# Reshaping a nanobody against 7,8-dihydroneopterin aldolase

Alanine, with only a methyl group for a side chain, was the signature residue of this site. It recurred along a mostly helical patch, bordered by charged residues, on 7,8-dihydroneopterin aldolase from the PVC group of bacteria. All structures and binding effects described here were computed, and none was measured.

Target sequence: MHDTDRLELLGLEVACIIGDLPEERGREQRLLVDVSLTCDLTAAGASDALRDTVDYAALAAAIRAELRAARCQMIERAAECVARVCLDDPRVRSVRVRVEKQGAVPGLRAAAVTVTRQRGGGPA

Starting nanobody: EVQLVESGGGLVQAGGSLRLSCAASGSISSFYAVGWYRQAPGKQRVVVASIINGGSTWYSNSVKGRFTISRDNAKNTVYLQMNSLKPEDTAVYYCWLWGDGDPFYWGQGTQVTVSS

Predicted starting complex, target first:
């Protein structure tokens, strides 16, 4: 059995439109995004070459751009968008995405969703 | 303030090619990333390509191998070369620029229509 290596992007803050309330459709709010990718890092560890690993800087930029463009209503949809961006890198076998929206309900510090998706998922 | 102007859209037959350009006007001292997103009728906006400062690129799987993003730094212009176009590529294409200090700029968009 080959153990699955992980690459993590932690604490990514994205200012974007999120929520289904009318006042939310014109106001940016912050989402906190954590991503844990399973991928084979053996070649990159041996070669010390960027081409052999996930380029996490480019991936982080794509995630932020996707969420700002998508203007999702639900954090579940935002998590799906992030998962899709990650899985578009062929080195990523699976991804766990956590999306957190603070202040969603009075008295609740945050609402969060965690999704896990694997390569070979169905069409969107 | 940065303004982005897209050009190069139009009507093309499936299998054809188009080259989109995005010229930045106004002052910008640096950027973190630039790219393209598209919105097909009735669909959510999706990012199709980006390039970070330093040159690394990202592509959506739906366009990988067919589209190429590039930048001419001297002209402050971003290009999207679109080859092997399919009807599902029909959309309004927008460039975007993520500037220093976290502002995000979008263009007005250019229509691409791919007929069978």

Numbering ran sequentially along each chain rather than following an antibody scheme. At each step, a script made swaps in the parent sequence, meaning the best design so far, and the variant was compared with that parent.

## 1. Y32V and T57D

The binder's Tyr32, in CDR1, grazed target Ala57 and Ala61, while Thr57, in CDR2, brushed target Ala58. For this variant, predicted affinity declined sharply, and the parent stayed. No reliable binding pose emerged. Such faint original contacts did not explain the loss, although either residue may have supported its loop.

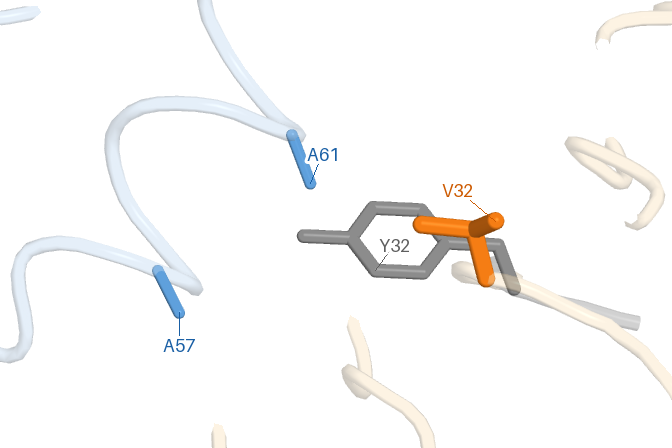
Y32V near target Ala57 and Ala61, with the old side chain gray, the new one orange and target residues blue. Throughout, dashed lines are the polar contacts of just the one model drawn; the description keeps to bonds found in a majority of the models.

## 2. S50A and F104W

The binder's Ser50, in CDR2, skimmed target Ala62, and Phe104, in CDR3, rested against target Ala65 and Arg68. These swaps seemed to enhance predicted affinity, and both entered the parent sequence.

Ala50 made no lasting contact, but Trp104 kept the old partners and reached target Arg64. The binder's Trp58 and Asn61 also gained contacts with target Asp88. A broad indole ring can cover alanine while lying along arginine side chains, which plausibly helped, though neither swap was tested alone.

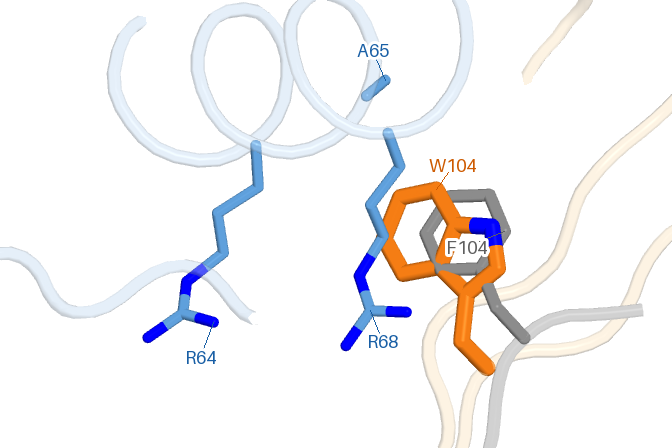
F104W beside target Arg64, Ala65 and Arg68.

## 3. T57I and W98L

The binder's Thr57 lay at the edge of target Ala58, while Trp98, in CDR3, pressed against target Ala61 and Arg64. With these swaps, the parent was roughly matched as a predicted binder, and it was retained.

Ile57 remained peripheral, and Leu98 shifted to target Arg68. The binder's Tyr32 settled against target Ala61, but Gln44 and Trp58 lost hydrogen bonds to the target backbone. Gains and losses may have cancelled.

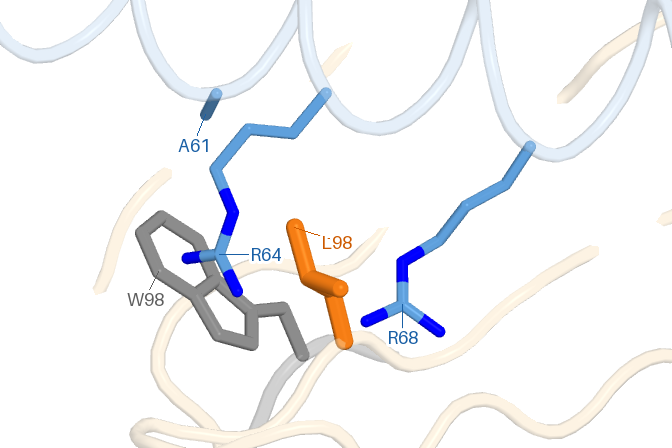
W98L among target Ala61, Arg64 and Arg68.

## 4. A50N and S56G

In CDR2, Ala50 had no steady partner, and Ser56 hydrogen-bonded to target Asp55. Following these swaps, the nanobody was predicted to bind more strongly, and this variant became the parent.

Asn50 nestled against target Ala62 and hydrogen-bonded to the backbone of Ala58 and Ala62. Gly56 gave up the serine's bond. The binder's Trp58 gained target Ala58 and Leu59, while Ser60 bonded to target Asp88 as Trp58 and Asn61 loosened their hold there. Small alanines leave backbone accessible, which probably suited the asparagine amide, but glycine may also have helped the loop settle.

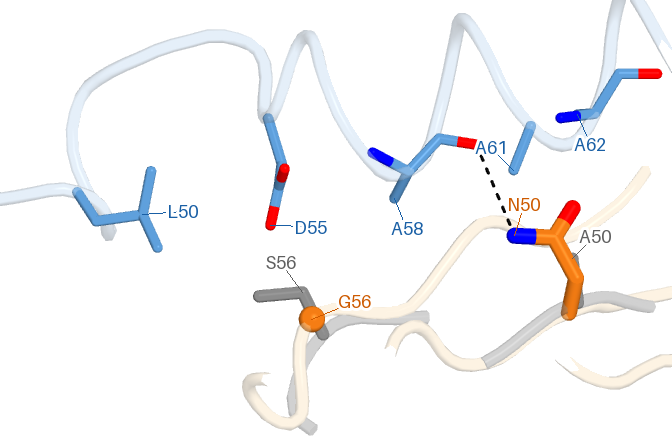
A50N and S56G near target Asp55, Ala58, Ala61 and Ala62.

## 5. T57D and Y59L

Both CDR2 residues were peripheral: Thr57 brushed target Asp55 and Ala58, and Tyr59 brushed target Asp88. Predicted affinity was severely compromised, so the swaps were dropped. The variant could not be placed with confidence. Asp57 may have been repelled by target Asp55, or the loop may have missed the tyrosine's support.

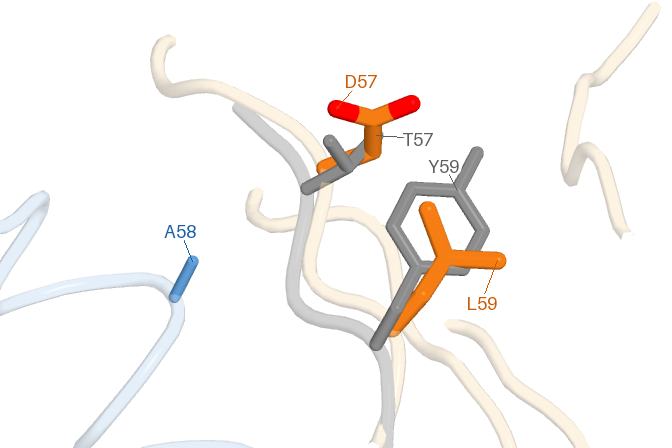
T57D and Y59L, overlaid on the parent's pose, near target Ala58.

## 6. Y59W and W104S

The binder's Tyr59 skimmed target Asp88, while Trp104 covered target Arg64, Ala65 and Arg68. The pair greatly weakened predicted binding and was discarded.

Trp59 stayed marginal. Ser104 hydrogen-bonded to both arginines but no longer lay against Arg64 or Ala65, and the binder's Asn50 and Trp58 lost backbone bonds to target Ala62 and Val85, respectively. Exposed hydrogen bonds compete with water, so the new ones were probably poor compensation for a large ring.

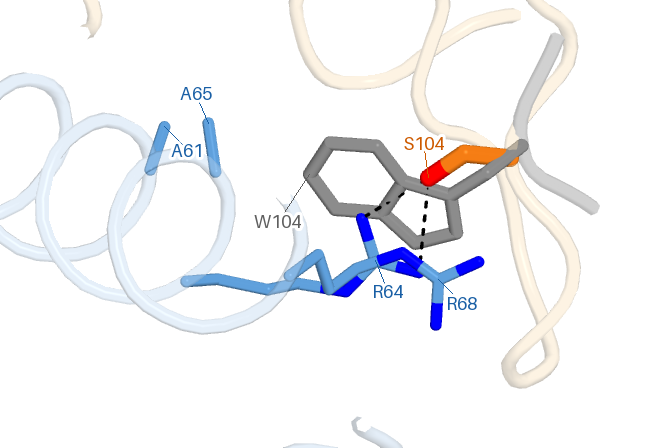
W104S beside target Ala61, Arg64, Ala65 and Arg68.

## 7. W58K and W104S

The binder's Trp58, in CDR2, lay against target Ala58, Leu59, Ala62 and Val85 and hydrogen-bonded to the Val85 backbone. Trp104 spanned target Arg64, Ala65 and Arg68. For this variant, modelled affinity fell steeply, leaving the parent in place. No dependable pose was found. Charged lysine and small serine presumably could not replace so much nonpolar surface.

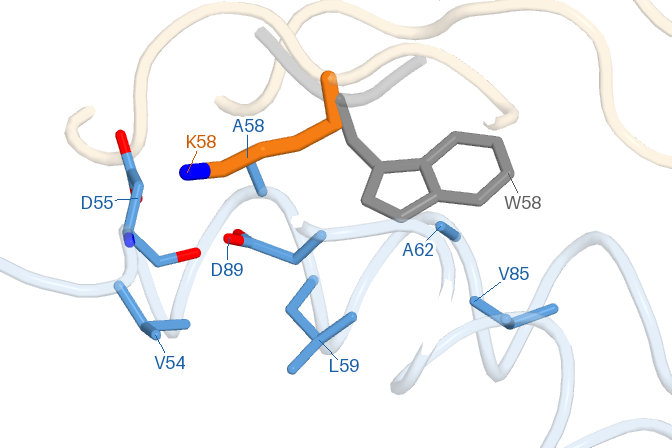
W58K, overlaid on the parent's pose, near target Ala58, Leu59, Ala62 and Val85.

## 8. W58F and W96F

The binder's Trp58 occupied the patch around target Leu59 and Val85, and Trp96, in CDR3, covered target Ala65. The swaps seemed to diminish predicted affinity greatly and were not kept. The complex had no convincing arrangement. Phenylalanine is aromatic but smaller and lacks the indole NH, so reach or the bond to Val85 may have mattered.

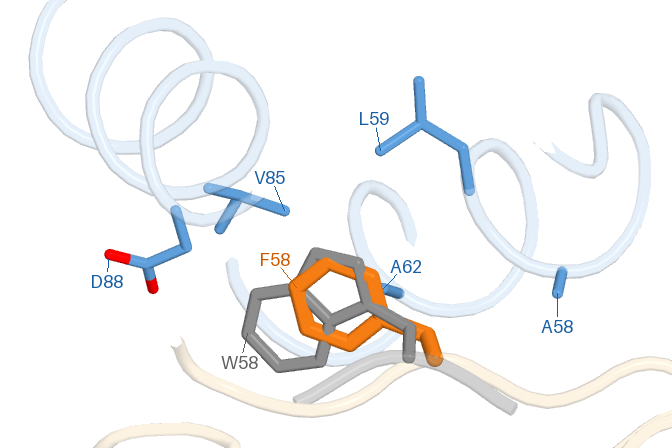
W58F among target Ala58, Leu59, Ala62, Val85 and Asp88.

## 9. A33P and T57P

The binder's Ala33, in CDR1, grazed target Ala61, and Thr57 grazed target Asp55 and Ala58. Against this variant, the parent remained by far the better predicted binder. No trustworthy pose resulted. Proline restricts the backbone and removes its NH, so either swap might have distorted the nanobody.

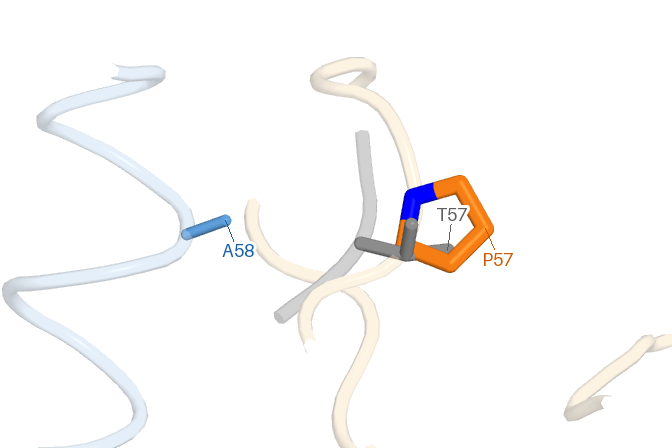
T57P, overlaid on the parent's pose, near target Ala58.

## 10. N50G and W58L

The binder's Asn50 bonded to the backbone of target Ala58 and Ala62, and Trp58 rested on those same residues, plus Leu59 and Val85. Following these swaps, binding was predicted to be much weaker, and the parent stood. The variant's position was unresolved. Neither new residue had a side chain able to hydrogen-bond, and both were smaller, probably leaving the patch underfilled.

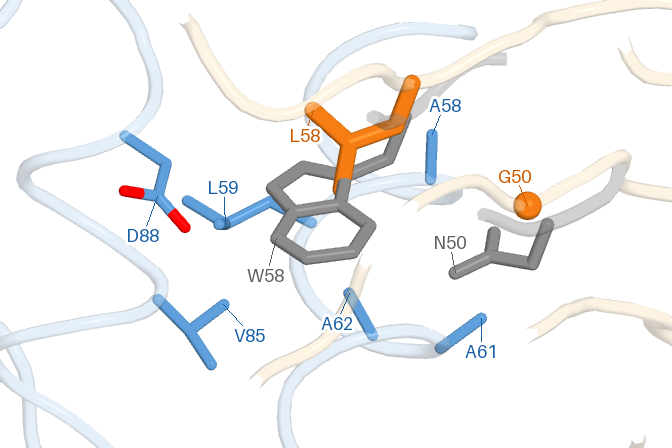
W58L and N50G near target Ala58, Leu59, Ala62 and Val85.

## 11. A33V and I52L

The binder's Ala33 just reached target Ala61, while Ile52, in CDR2, sat against target Ala57 and Ala58. Expected affinity was heavily compromised, and neither swap advanced. No firm pose emerged. Although both changes preserved nonpolar character, added bulk or altered branching may have spoiled a close fit.

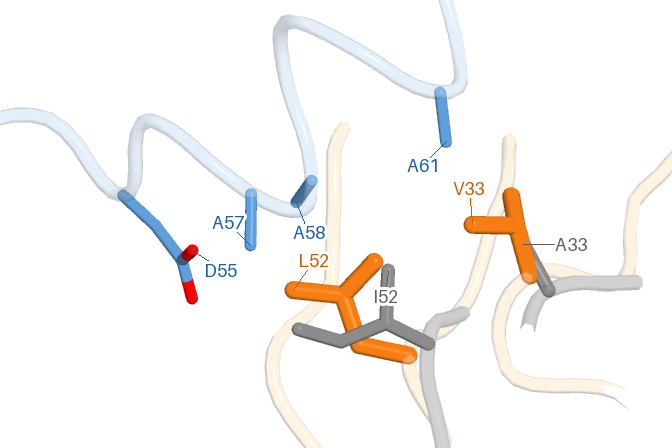
I52L and A33V, overlaid on the parent's pose, near target Ala57, Ala58 and Ala61.

## 12. T57V and W98F

The binder's Thr57 bordered target Asp55 and Ala58, and Trp98 leaned on target Ala61 and Arg64. Together the swaps weakened predicted binding substantially, so the parent was kept.

Both new residues retained the old partners. Elsewhere, the binder's Val47 regained target Ala65, but Asn50 lost its bond to target Ala62 and Trp106 left target Arg68. These modest shifts did not readily explain the drop, especially as step 3 had tolerated changes at both positions in an earlier parent.

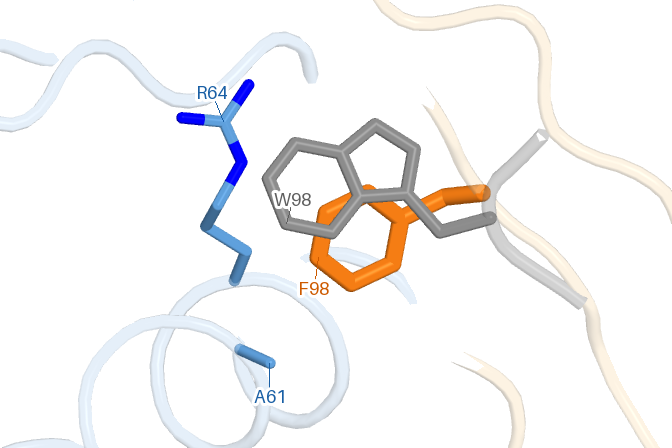
W98F beside target Ala61 and Arg64.

## 13. I52F and W58V

The binder's Ile52 met target Ala57 and Ala58, near where Trp58 covered target Leu59, Ala62 and Val85. For this variant, computed affinity declined steeply, and it was set aside. Its pose was uncertain. Valine probably left a gap that a ring at position 52 could not make up for.

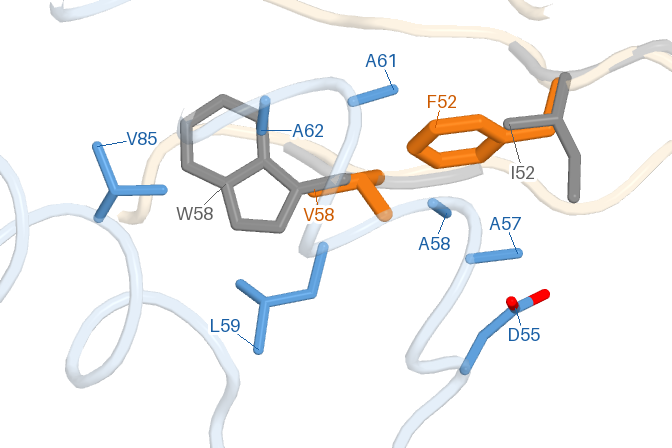
W58V and I52F, overlaid on the parent's pose, near target Ala57, Ala58, Leu59 and Val85.

## 14. N50L and W96M

The binder's Asn50 hydrogen-bonded to the backbone of target Ala58 and Ala62, while Trp96 lay over target Ala65. The swaps seemed to reduce predicted affinity drastically, and the parent carried on. No credible pose was obtained. Leucine resembles asparagine in size but cannot make its side-chain bonds, and flexible methionine may have been a poor substitute for a flat ring.

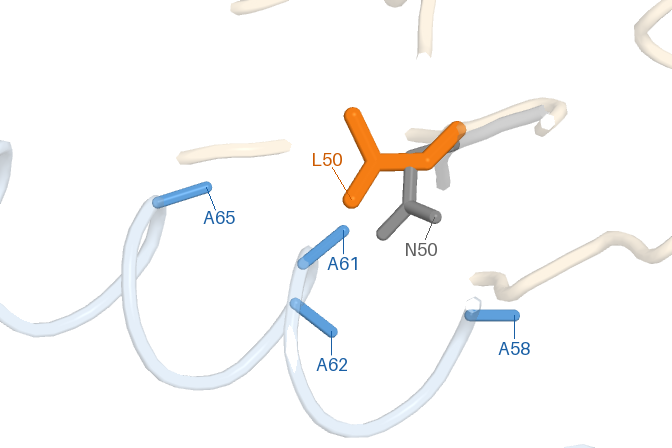
N50L near target Ala58, Ala61, Ala62 and Ala65.

## 15. W96Q and W104D

These CDR3 tryptophans both contacted target Ala65, with Trp104 also reaching target Arg64 and Arg68. The parent remained much the stronger predicted binder and was retained. The variant found no well-defined placement. Aspartate might pair with arginine, but that attraction apparently could not offset losing both rings.

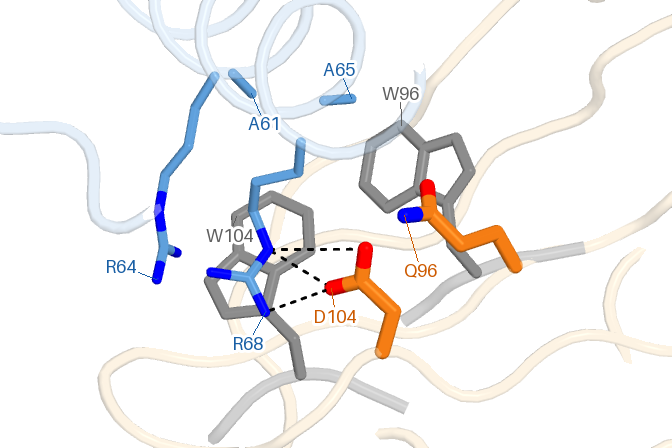
W104D and W96Q near target Ala61, Arg64, Ala65 and Arg68.

## 16. A33G and Y59I

The binder's Ala33 and Tyr59 made only glancing contact, with target Ala61 and Asp88 respectively. Following these swaps, the nanobody was expected to bind far more weakly, and both were rejected. No secure pose appeared. The original contacts offered little explanation, leaving support of the nanobody's own structure as a possibility.

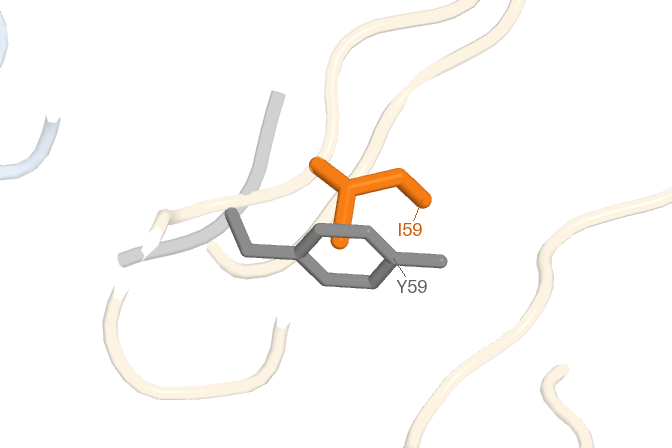
Y59I, with no target residue close enough to be drawn.

## 17. G56F and W58L

The binder's Gly56 sat just within reach of target Asp55 and Ala58, while Trp58 covered the patch around target Leu59 and Val85. Predicted affinity was badly compromised, so the parent continued. The variant could not be positioned reliably. Leucine again removed the indole, and phenylalanine may have crowded a turn that had held only serine or glycine.

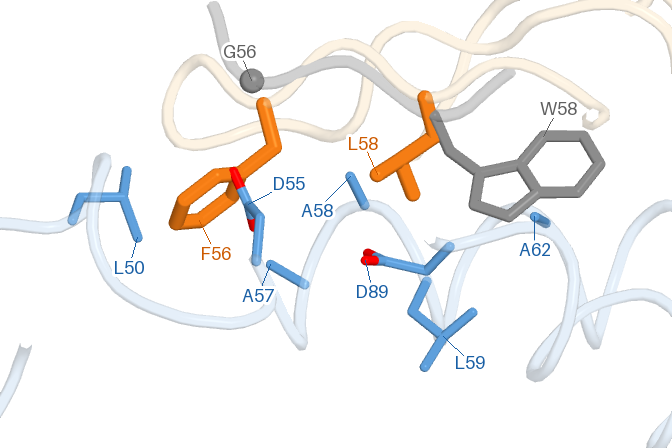
W58L and G56F, overlaid on the parent's pose, near target Asp55, Ala58, Leu59 and Ala62.

## 18. T57D and Y59D

The binder's Thr57 lightly touched target Asp55 and Ala58, and Tyr59 lightly touched target Asp88. These swaps weakened modelled binding by a wide margin and were not adopted.

Both aspartates kept those faint contacts, while the binder's Asn50 lost its bond to target Ala62 and Trp106 left target Arg68. Repulsion from the target's aspartates was plausible, although step 12 had shown the same losses without added charge.

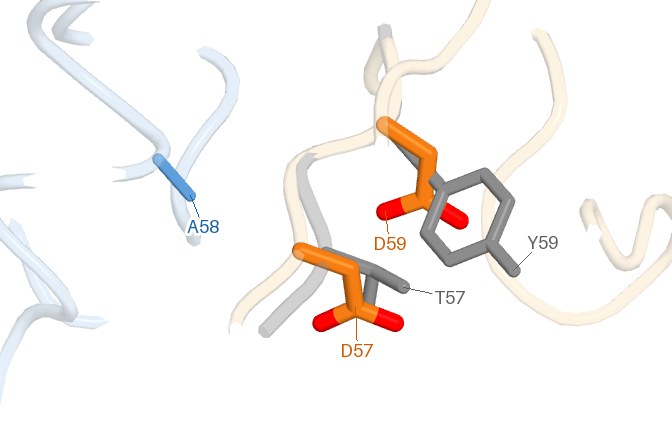
T57D and Y59D near target Ala58.

## What the predictions favor

The best design came from step 4 and differed from the start by S50N, S56G and F104W. It was predicted to bind far better than the starting nanobody, with moderate confidence in its modelled interface.

Final nanobody: EVQLVESGGGLVQAGGSLRLSCAASGSISSFYAVGWYRQAPGKQRVVVANIINGGGTWYSNSVKGRFTISRDNAKNTVYLQMNSLKPEDTAVYYCWLWGDGDPWYWGQGTQVTVSS

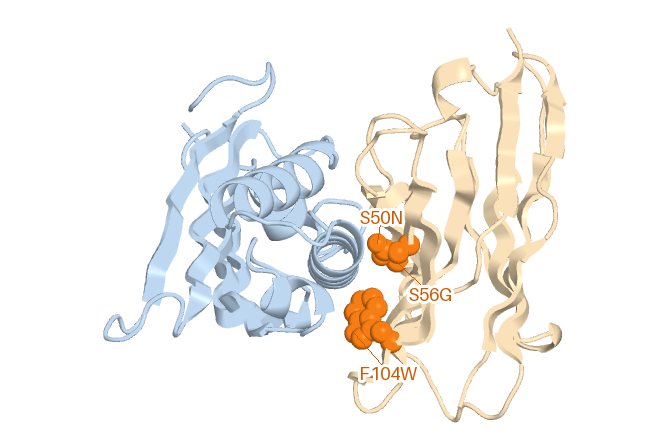
The final complex, with the target pale blue, the binder pale orange and the side chains changed from the start as orange spheres.

The predictions favored broad rings over this alanine-rich surface: binder Trp58 against target Leu59, Ala62 and Val85, Trp96 over target Ala65, and Trp104 along target Arg64 and Arg68. They also favored an amide at binder position 50 to reach the target backbone, accompanied by Gly56, with Ile52 on target Ala57 and Ala58. Trp98 covered target Ala61 and Arg64, though leucine was tolerated once. Framework residues added polar contacts, Gln44 with target Arg77, and Ser60, Asn61 and Lys64 with target Asp88.

The predictions argued against shrinking the tryptophans at binder positions 58, 96 and 104, placing aspartate at 57 or 59, or treating lightly contacting Ala33 and Tyr59 as free to change. Because every swap came with a partner, these preferences were inferred from pairs rather than established for single residues.